# A nanobody against a UPF0102 protein

How do you grip a surface that puts oily and charged side chains right next to each other? Our site mixes leucines and aromatic rings, which favor burial, with lysines and glutamates, which need water or a polar partner. It belongs to UPF0102 protein A2218_11480, from unclassified Elusimicrobiota.

Here is the target sequence, possibly one domain of the protein: MSSSDLGRLAEDKAAEYLKTLGYKILDLRWGCPLGELDIVASEGGTMVFVEVRSRSSSSYGFPSETVTKKKQAKVIKAALSYLKAKNLKPEELRFDVIGFTGGAGEPEHIINAFEAGGYTF

And here is our starting nanobody: EVQLQASGGGFVQPGGSLRLSCAASGYTLSDYNIGWFRQAPGKEREFVSAIGSSRSGRTYYADSVKGRFTISRDNSKNTVYLQMNSLRAEDTATYYCAPVVRIGNRPFVAESDYWGQGTQVTVSS

This is the structural model for those sequences.
């Protein structure tokens, strides 16, 4: 099984997990020249973009560890492209991370995982 | 796509006031969340204030301007205003307006890379 197959499986598992929590899945693996979005969802009308990570159990930290500032910027730009493409004007977005360790067990879900100041990018 | 035009800047003494305007033609601004940003020479652009679409009406301010600046919307003129009172030297910057969205519990970001020319505010004795 290829690494891209494992990543797709993790994304599908994350989407199913979110459905059990009452989220609506709007898109999976949405891409544009600026980047990719693993899962686009909504929770109670809030637009939620979910980054899915997986990691072997031998690694330090959990696979949902802090996403780098550079990666955060790319994901945010991709999310803004998504809003433009879909002609959506939400007042708020949320960026979550879901991590799987070793491909087994319950995912770790970090709500509002992206740090931010009062800056533009 | 949405191109907004900021205007109303000028020269003012410390303690003075100015009102900036943010307008667009061909777009109904009441549908948009609109924010003000500013950039002084050699510094990064920073968030100043935002107002939600007419459905929300919520207003937001950076700590540095709370109590001195007021953002408002006039749908009949399709315009968003930033009333700036008690101006200080550190408010000197080029001011821009843009469509915005809030991310999480924190900042507003501009929805595009297009900023236009902006409007210069200079506070000097």
């Amino acid at each position: 099984m290829s690494s891209s197959d494992l990543g797709r499986l993790a994304e599908d598992k994350a989407a199913e997990y979110l459905k059990t929590l009452g989220y609506k899945i709007l898109d999976l693996r949405w891409g544009c020249p600026l980047g990719e979005l693993d899962i686009v969802a909504s929770e109670g009308g809030t637009m939620v973009f979910v980054e899915v990570r997986s990691r072997s159990s031998s690694s330090y930290g959990f696979p949902s560890e802090t996403v780098t500032k550079k990666k955060q910027a790319k994901v945010i730009k991709a999310a803004l492209s998504y809003l433009k493409a879909k002609n959506l004007k939400p007042e708020e977005l949320r960026f979550d991370v879901i991590g799987f360790t070793g491909g087994a067990g319950e995912p770790e879900h970090i709500i509002n995982a992206f740090e931010a100041g009062g800056y533009t990018f | 796509e949405v191109q907004l035009q900021a205007s109303g800047g000028g020269f003012v003494q410390p303690g003075g006031s100015l009102r900036l305007s943010c307008a667009a033609s061909g777009y109904t601004l009441s549908d948009y969340n609109i924010g003000w940003f500013r950039q002084a020479p050699g510094k990064e652009r920073e968030f100043v204030s935002a107002i939600g679409s007419s459905r929300s009406g919520r207003t937001y301010y950076a700590d540095s301007v709370k109590g001195r600046f007021t953002i408002s919307r006039d749908n009949s003129k399709n315009t968003v205003y930033l009333q700036m009172n008690s101006l200080r030297a550190e408010d000197t910057a080029t001011y821009y307006c843009a469509p915005v969205v809030r991310i999480g519990n924190r900042p507003f970001v501009a929805e595009s890379d297009y900023w236009g020319q902006g409007t210069q505010v200079t506070v000097s004795s």

Every structure and every change in binding you will meet is computed, and none has been checked by experiment. Numbering runs sequentially along each chain, with no antibody scheme. Each trial mutates the best binder so far, which I call the working design.

## CDR3, CDR2 and the target's tail

We begin with R106->L in CDR3, where the arginine rests against the target's A116. From what the model says, this likely has no effect on binding. Leucine keeps the contact, and the binder's V109 picks up target Y119. Perhaps the arginine's hydrocarbon stem matters more here than its charge. We keep arginine.

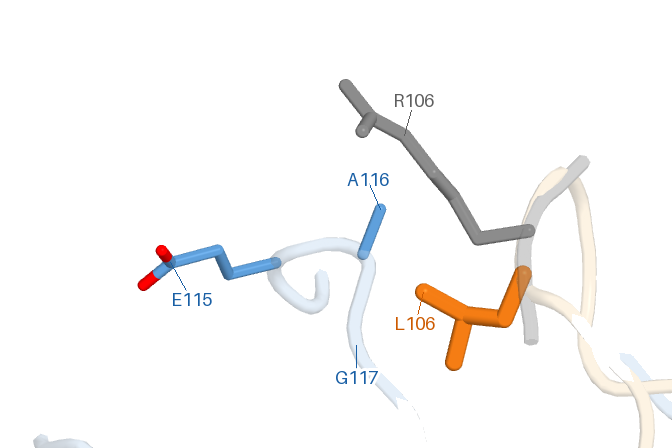
R106->L beside target E115, A116 and G117, with the old side chain gray, the new one orange and the target's residues blue. Only one of the repeated predictions is pictured each time, with dashes for its possible hydrogen bonds; the text goes by what most predictions agree on, which may be fewer bonds.

Next come two mutations together, S53->Q in CDR2 and S112->L in CDR3. S53 has no steady partner, and S112 only grazes target K84. Assuming the binder acquires both, the complex is predicted to be more stable. Q53 hydrogen-bonds to the target's K89 backbone, L112 meets target L34 and K77, and framework F37 and F47 reach target Y119, though CDR3 gives up some contacts. Longer side chains plausibly bridge gaps that serine cannot, but we cannot divide the credit. Both enter the working design.

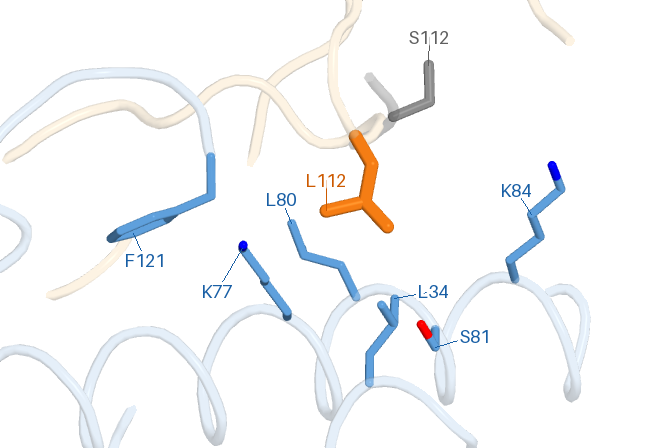
S112->L with target L34, K77, L80, S81, K84 and F121.

Now take A110->L, at a CDR3 alanine that just brushes target L80. The change is predicted to hurt binding. Leucine gets no better hold on L80, the binder shifts, and its F108 loses target A116 and F121. The extra bulk may disturb the fit without burying anything useful. Alanine stays.

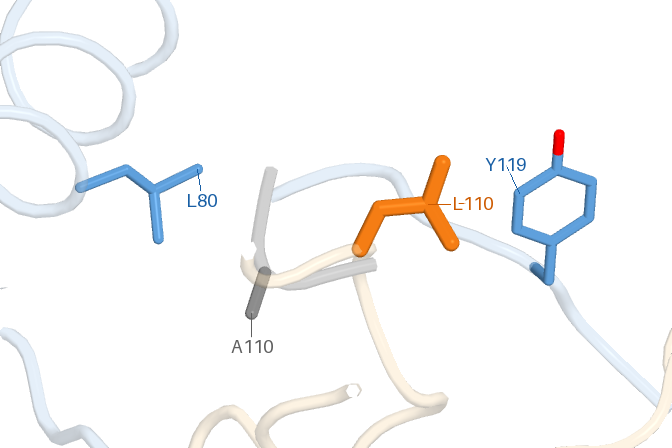
A110->L near target L80 and Y119.

What about V109->G? This CDR3 valine lies against target T120 and makes a backbone hydrogen bond with target Y119. Relative to the working design, glycine greatly weakens the predicted association. Both contacts go, and neighboring F108 loses target A116, Y119 and F121. A branched valine probably steadies this stretch, whereas glycine lets it flex. We keep valine.

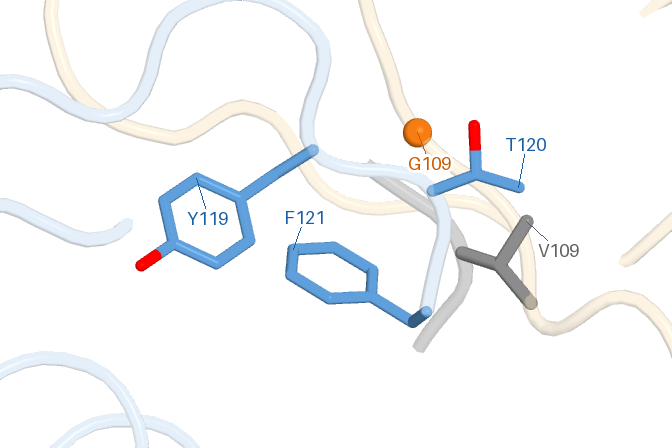
V109->G with target Y119, T120 and F121.

We return to the binder's arginine, now leaning on target Y119, with R106->N. The model suggests that this diminishes binding. Asparagine touches target A116 instead, and the binder's F108 again loses its hold on the tail. Since leucine was tolerated earlier, a short polar side chain may be the trouble, more than the missing charge. Arginine remains.

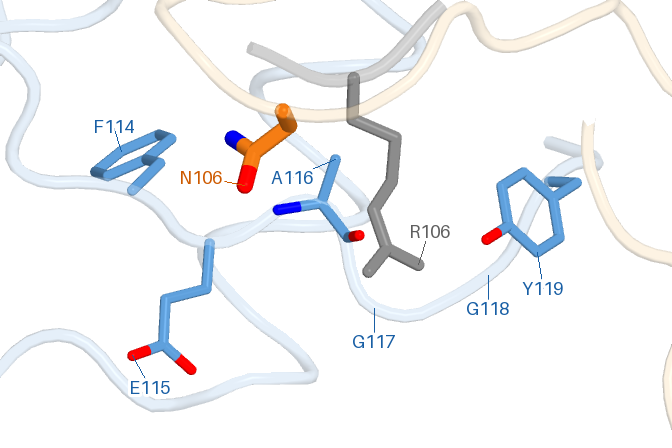
R106->N beside the target stretch from F114 to Y119.

Next door is P107->W, replacing a proline that hardly reaches target Y119. With this mutation, the complex is expected to be more stable. Yet tryptophan only skims target E91. Elsewhere, the binder's N33 bonds to the target's K89 backbone and its Y60 to E91, while several contacts with Y119 disappear. Removing proline may let the loop settle differently, but the contacts give no clear explanation. W107 is carried forward.

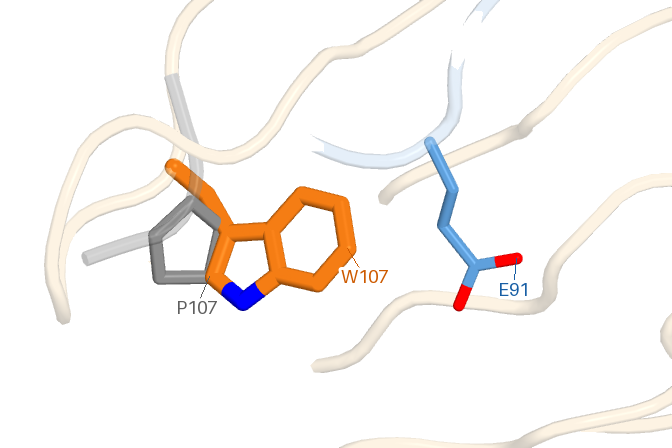
P107->W with target E91.

Then comes F108->L, where the binder's ring sits against target F121. In the prediction, the change helps binding. Leucine nestles among target L80, Y119 and T120, while framework F37 and R45 take up F121. A smaller hydrophobic side chain seems to fit between helix and tail, leaving F121 available to the framework. L108 joins the working design.

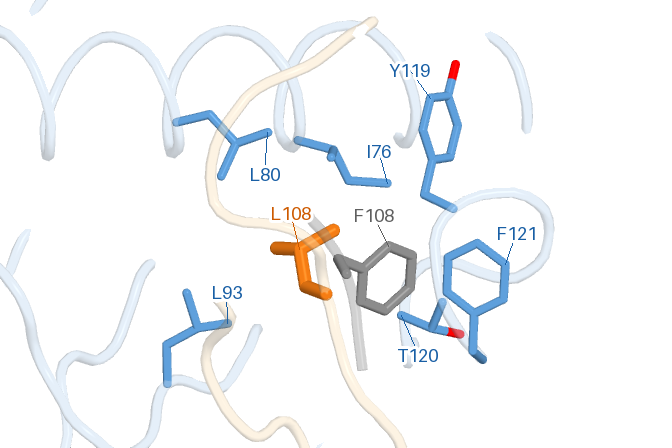
F108->L among target I76, L80, L93, Y119, T120 and F121.

## The charged loop around target K89 and E91

In CDR2 we try G52->F with S56->N. The glycine has no lasting contact, and the serine is at the fringe of target E91. Compared with the working design, the pair leaves the predicted association essentially unaltered. Both new side chains touch E91, N56 with a hydrogen bond, but the binder's Q53 loses its bond to target K89 and its R102 loses a salt bridge to target E92. Gains and losses may cancel. Neither mutation is kept.

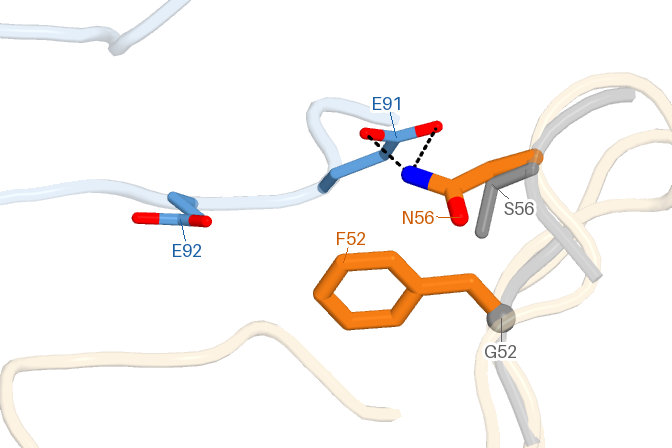
G52->F and S56->N with target E91 and E92.

In CDR1, Y32->F removes the hydroxyl from a ring lying against target K89. According to the model, binding is likely unaffected. Phenylalanine makes the same contact, suggesting that the ring does the work. Tyrosine stays.

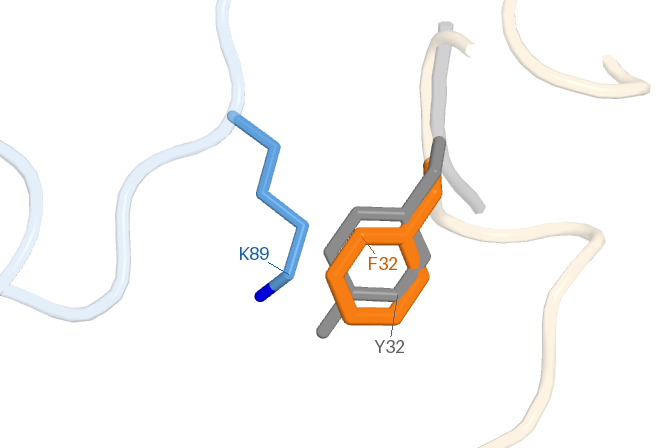
Y32->F beside target K89.

Now we test G52->F alone, again replacing that partnerless glycine. If the binder takes this mutation, the complex should be about as stable as before. The ring meets target E91 and E92, but the binder's R102 again loses its salt bridge. Laying a ring over carboxylates at the expense of a charge pair apparently earns little. We keep glycine.

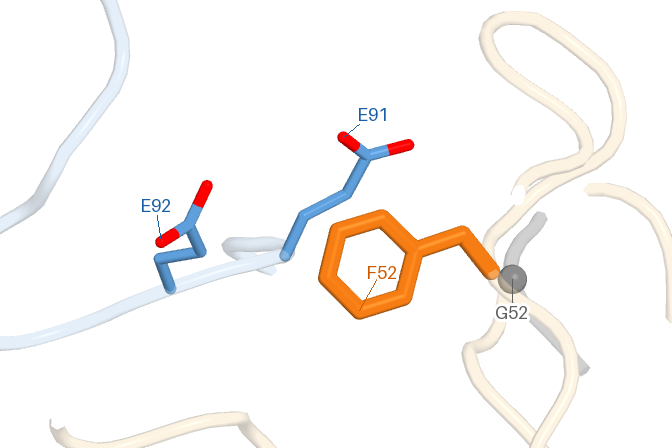
G52->F with target E91 and E92.

## The target's strand and helix

CDR3's I103 contacts target L93 and E115, and we make I103->Y. The change is computed to be neutral for binding. Tyrosine spreads across target L93, R94, F95, A116 and T120 and hydrogen-bonds to the target's F114 backbone. Meanwhile, the binder's L108 loses target L80, and its L112 loses Y119. Those losses may offset the broader footprint. Isoleucine remains.

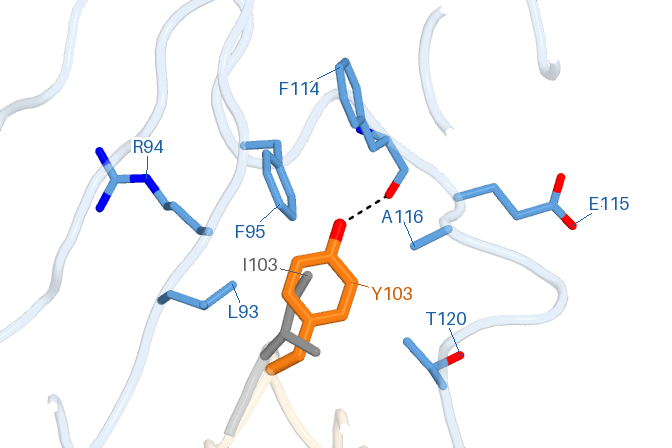
I103->Y with target L93, R94, F95, F114, E115, A116 and T120.

Next we pair L108->M with L112->F. Both leucines touch target L80 and Y119; L108 also reaches T120, and L112 reaches K77. Against the working design, the modelled association is about the same. Methionine trades T120 for target L93, and phenylalanine lets go of Y119. Both still cover L80, so this patch seems to accept different hydrophobic shapes. The leucines stay.

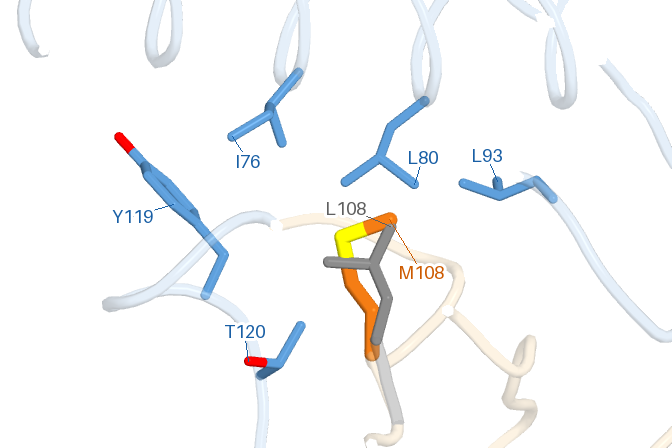
L108->M among target I76, L80, L93, Y119 and T120.

## Between the helix and the charged loop

Now we combine N33->T in CDR1 with A110->L. The asparagine bonds to the target's P90 backbone and touches E91, while the alanine skims target L80. The model says the pair likely enhances binding. Neither new residue makes more than glancing contact, T33 with E91 and L110 with target L80 and L83. However, the binder's D31 gains target K89, and its Q53 and V101 engage E91 further, so the benefit may be indirect. A110->L alone was unfavorable in an earlier design; either its partner or the altered CDR3 could explain the difference. Both are carried forward.

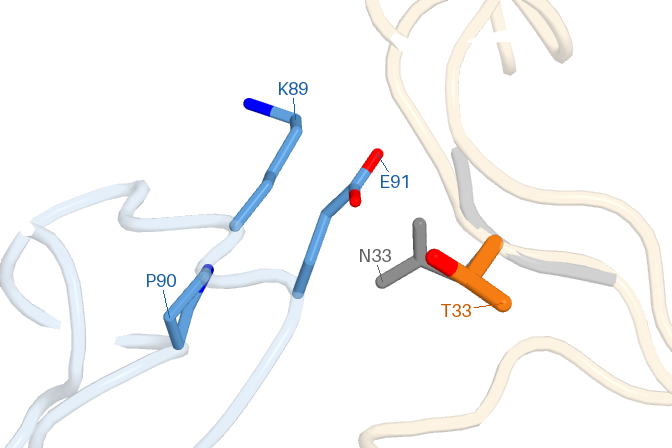
N33->T with target K89, P90 and E91.

Consider V101->Q, at a CDR3 valine touching target P90, E91, E92 and L93. With glutamine there, the complex is predicted to be far less stable. It bonds to the P90 backbone and still touches L93, but loses both glutamates, and the binder's D31 leaves target K89. A long polar side chain probably fits this spot poorly. Valine stays.

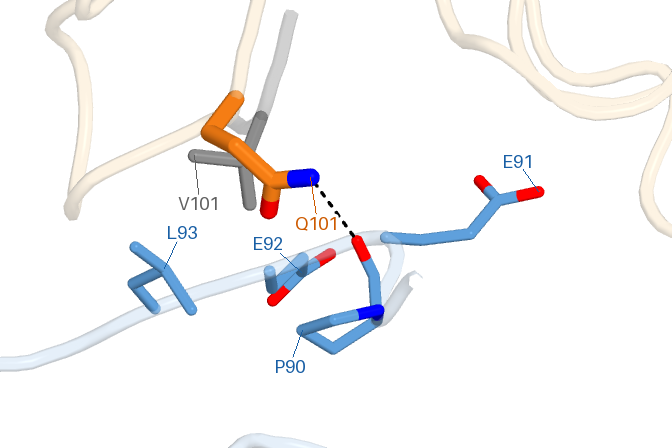
V101->Q with target P90, E91, E92 and L93.

V101->W replaces that same valine, seated along target P90 to L93, with a large ring. This change is expected to hurt binding. Tryptophan keeps P90 and L93 and reaches target L83 and K89, but loses E91 and E92, and the binder's E111 loses its salt bridge to target K84. Taken with glutamine, this suggests that compact shape matters as well as hydrophobicity. We keep valine.

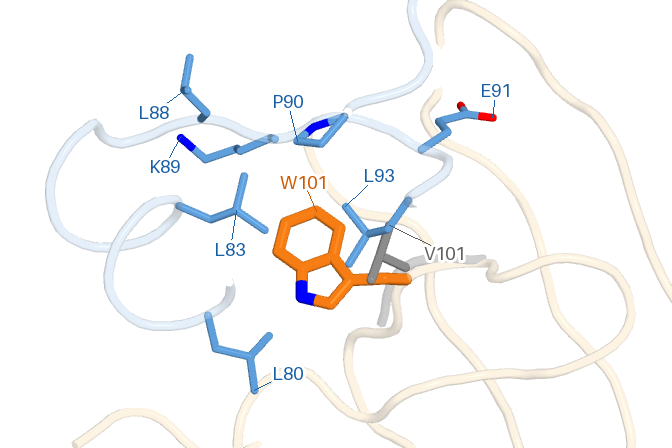
V101->W with target L80, L83, L88, K89, P90, E91 and L93.

## What this target asks of a binder

Our best design carries N33->T, S53->Q, P107->W, F108->L, A110->L and S112->L. It is predicted to bind far better than the start, with a confidently modelled interface.

Here is its sequence: EVQLQASGGGFVQPGGSLRLSCAASGYTLSDYTIGWFRQAPGKEREFVSAIGQSRSGRTYYADSVKGRFTISRDNSKNTVYLQMNSLRAEDTATYYCAPVVRIGNRWLVLELDYWGQGTQVTVSS

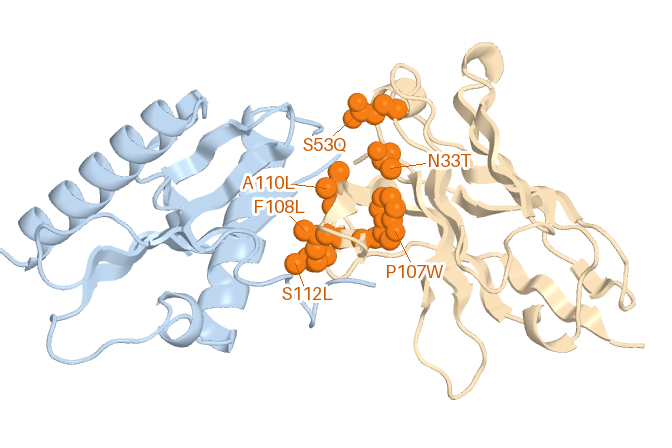
The whole final complex, target pale blue and binder pale orange, with side chains that differ from the start as orange spheres.

The predictions favor a CDR3 that links the target's charged loop, helix and tail. At the loop, they favor compact, nonpolar V101. Beside it, the binder's R102 pairs its backbone with target E91 and L93 and its charge with E92. Polar Q53 and S56 supply hydrogen bonds around target K89 and E91, and either tyrosine or phenylalanine serves at binder position 32.

At the helix, the models favor hydrophobic side chains at binder positions 108 and 112 covering target L80 and Y119, with leucine preferred to phenylalanine at 108. The binder's acidic E111 pairs with target K84. At the tail, the binder's W107 forms a backbone hydrogen bond with target F121, which V109 and framework F37, R45 and W115 surround.

The predictions argue against glutamine or tryptophan at binder position 101, glycine at 109 and asparagine at 106. They also give no reward for extra bulk at 52 or 103, where new contacts come at the expense of old ones.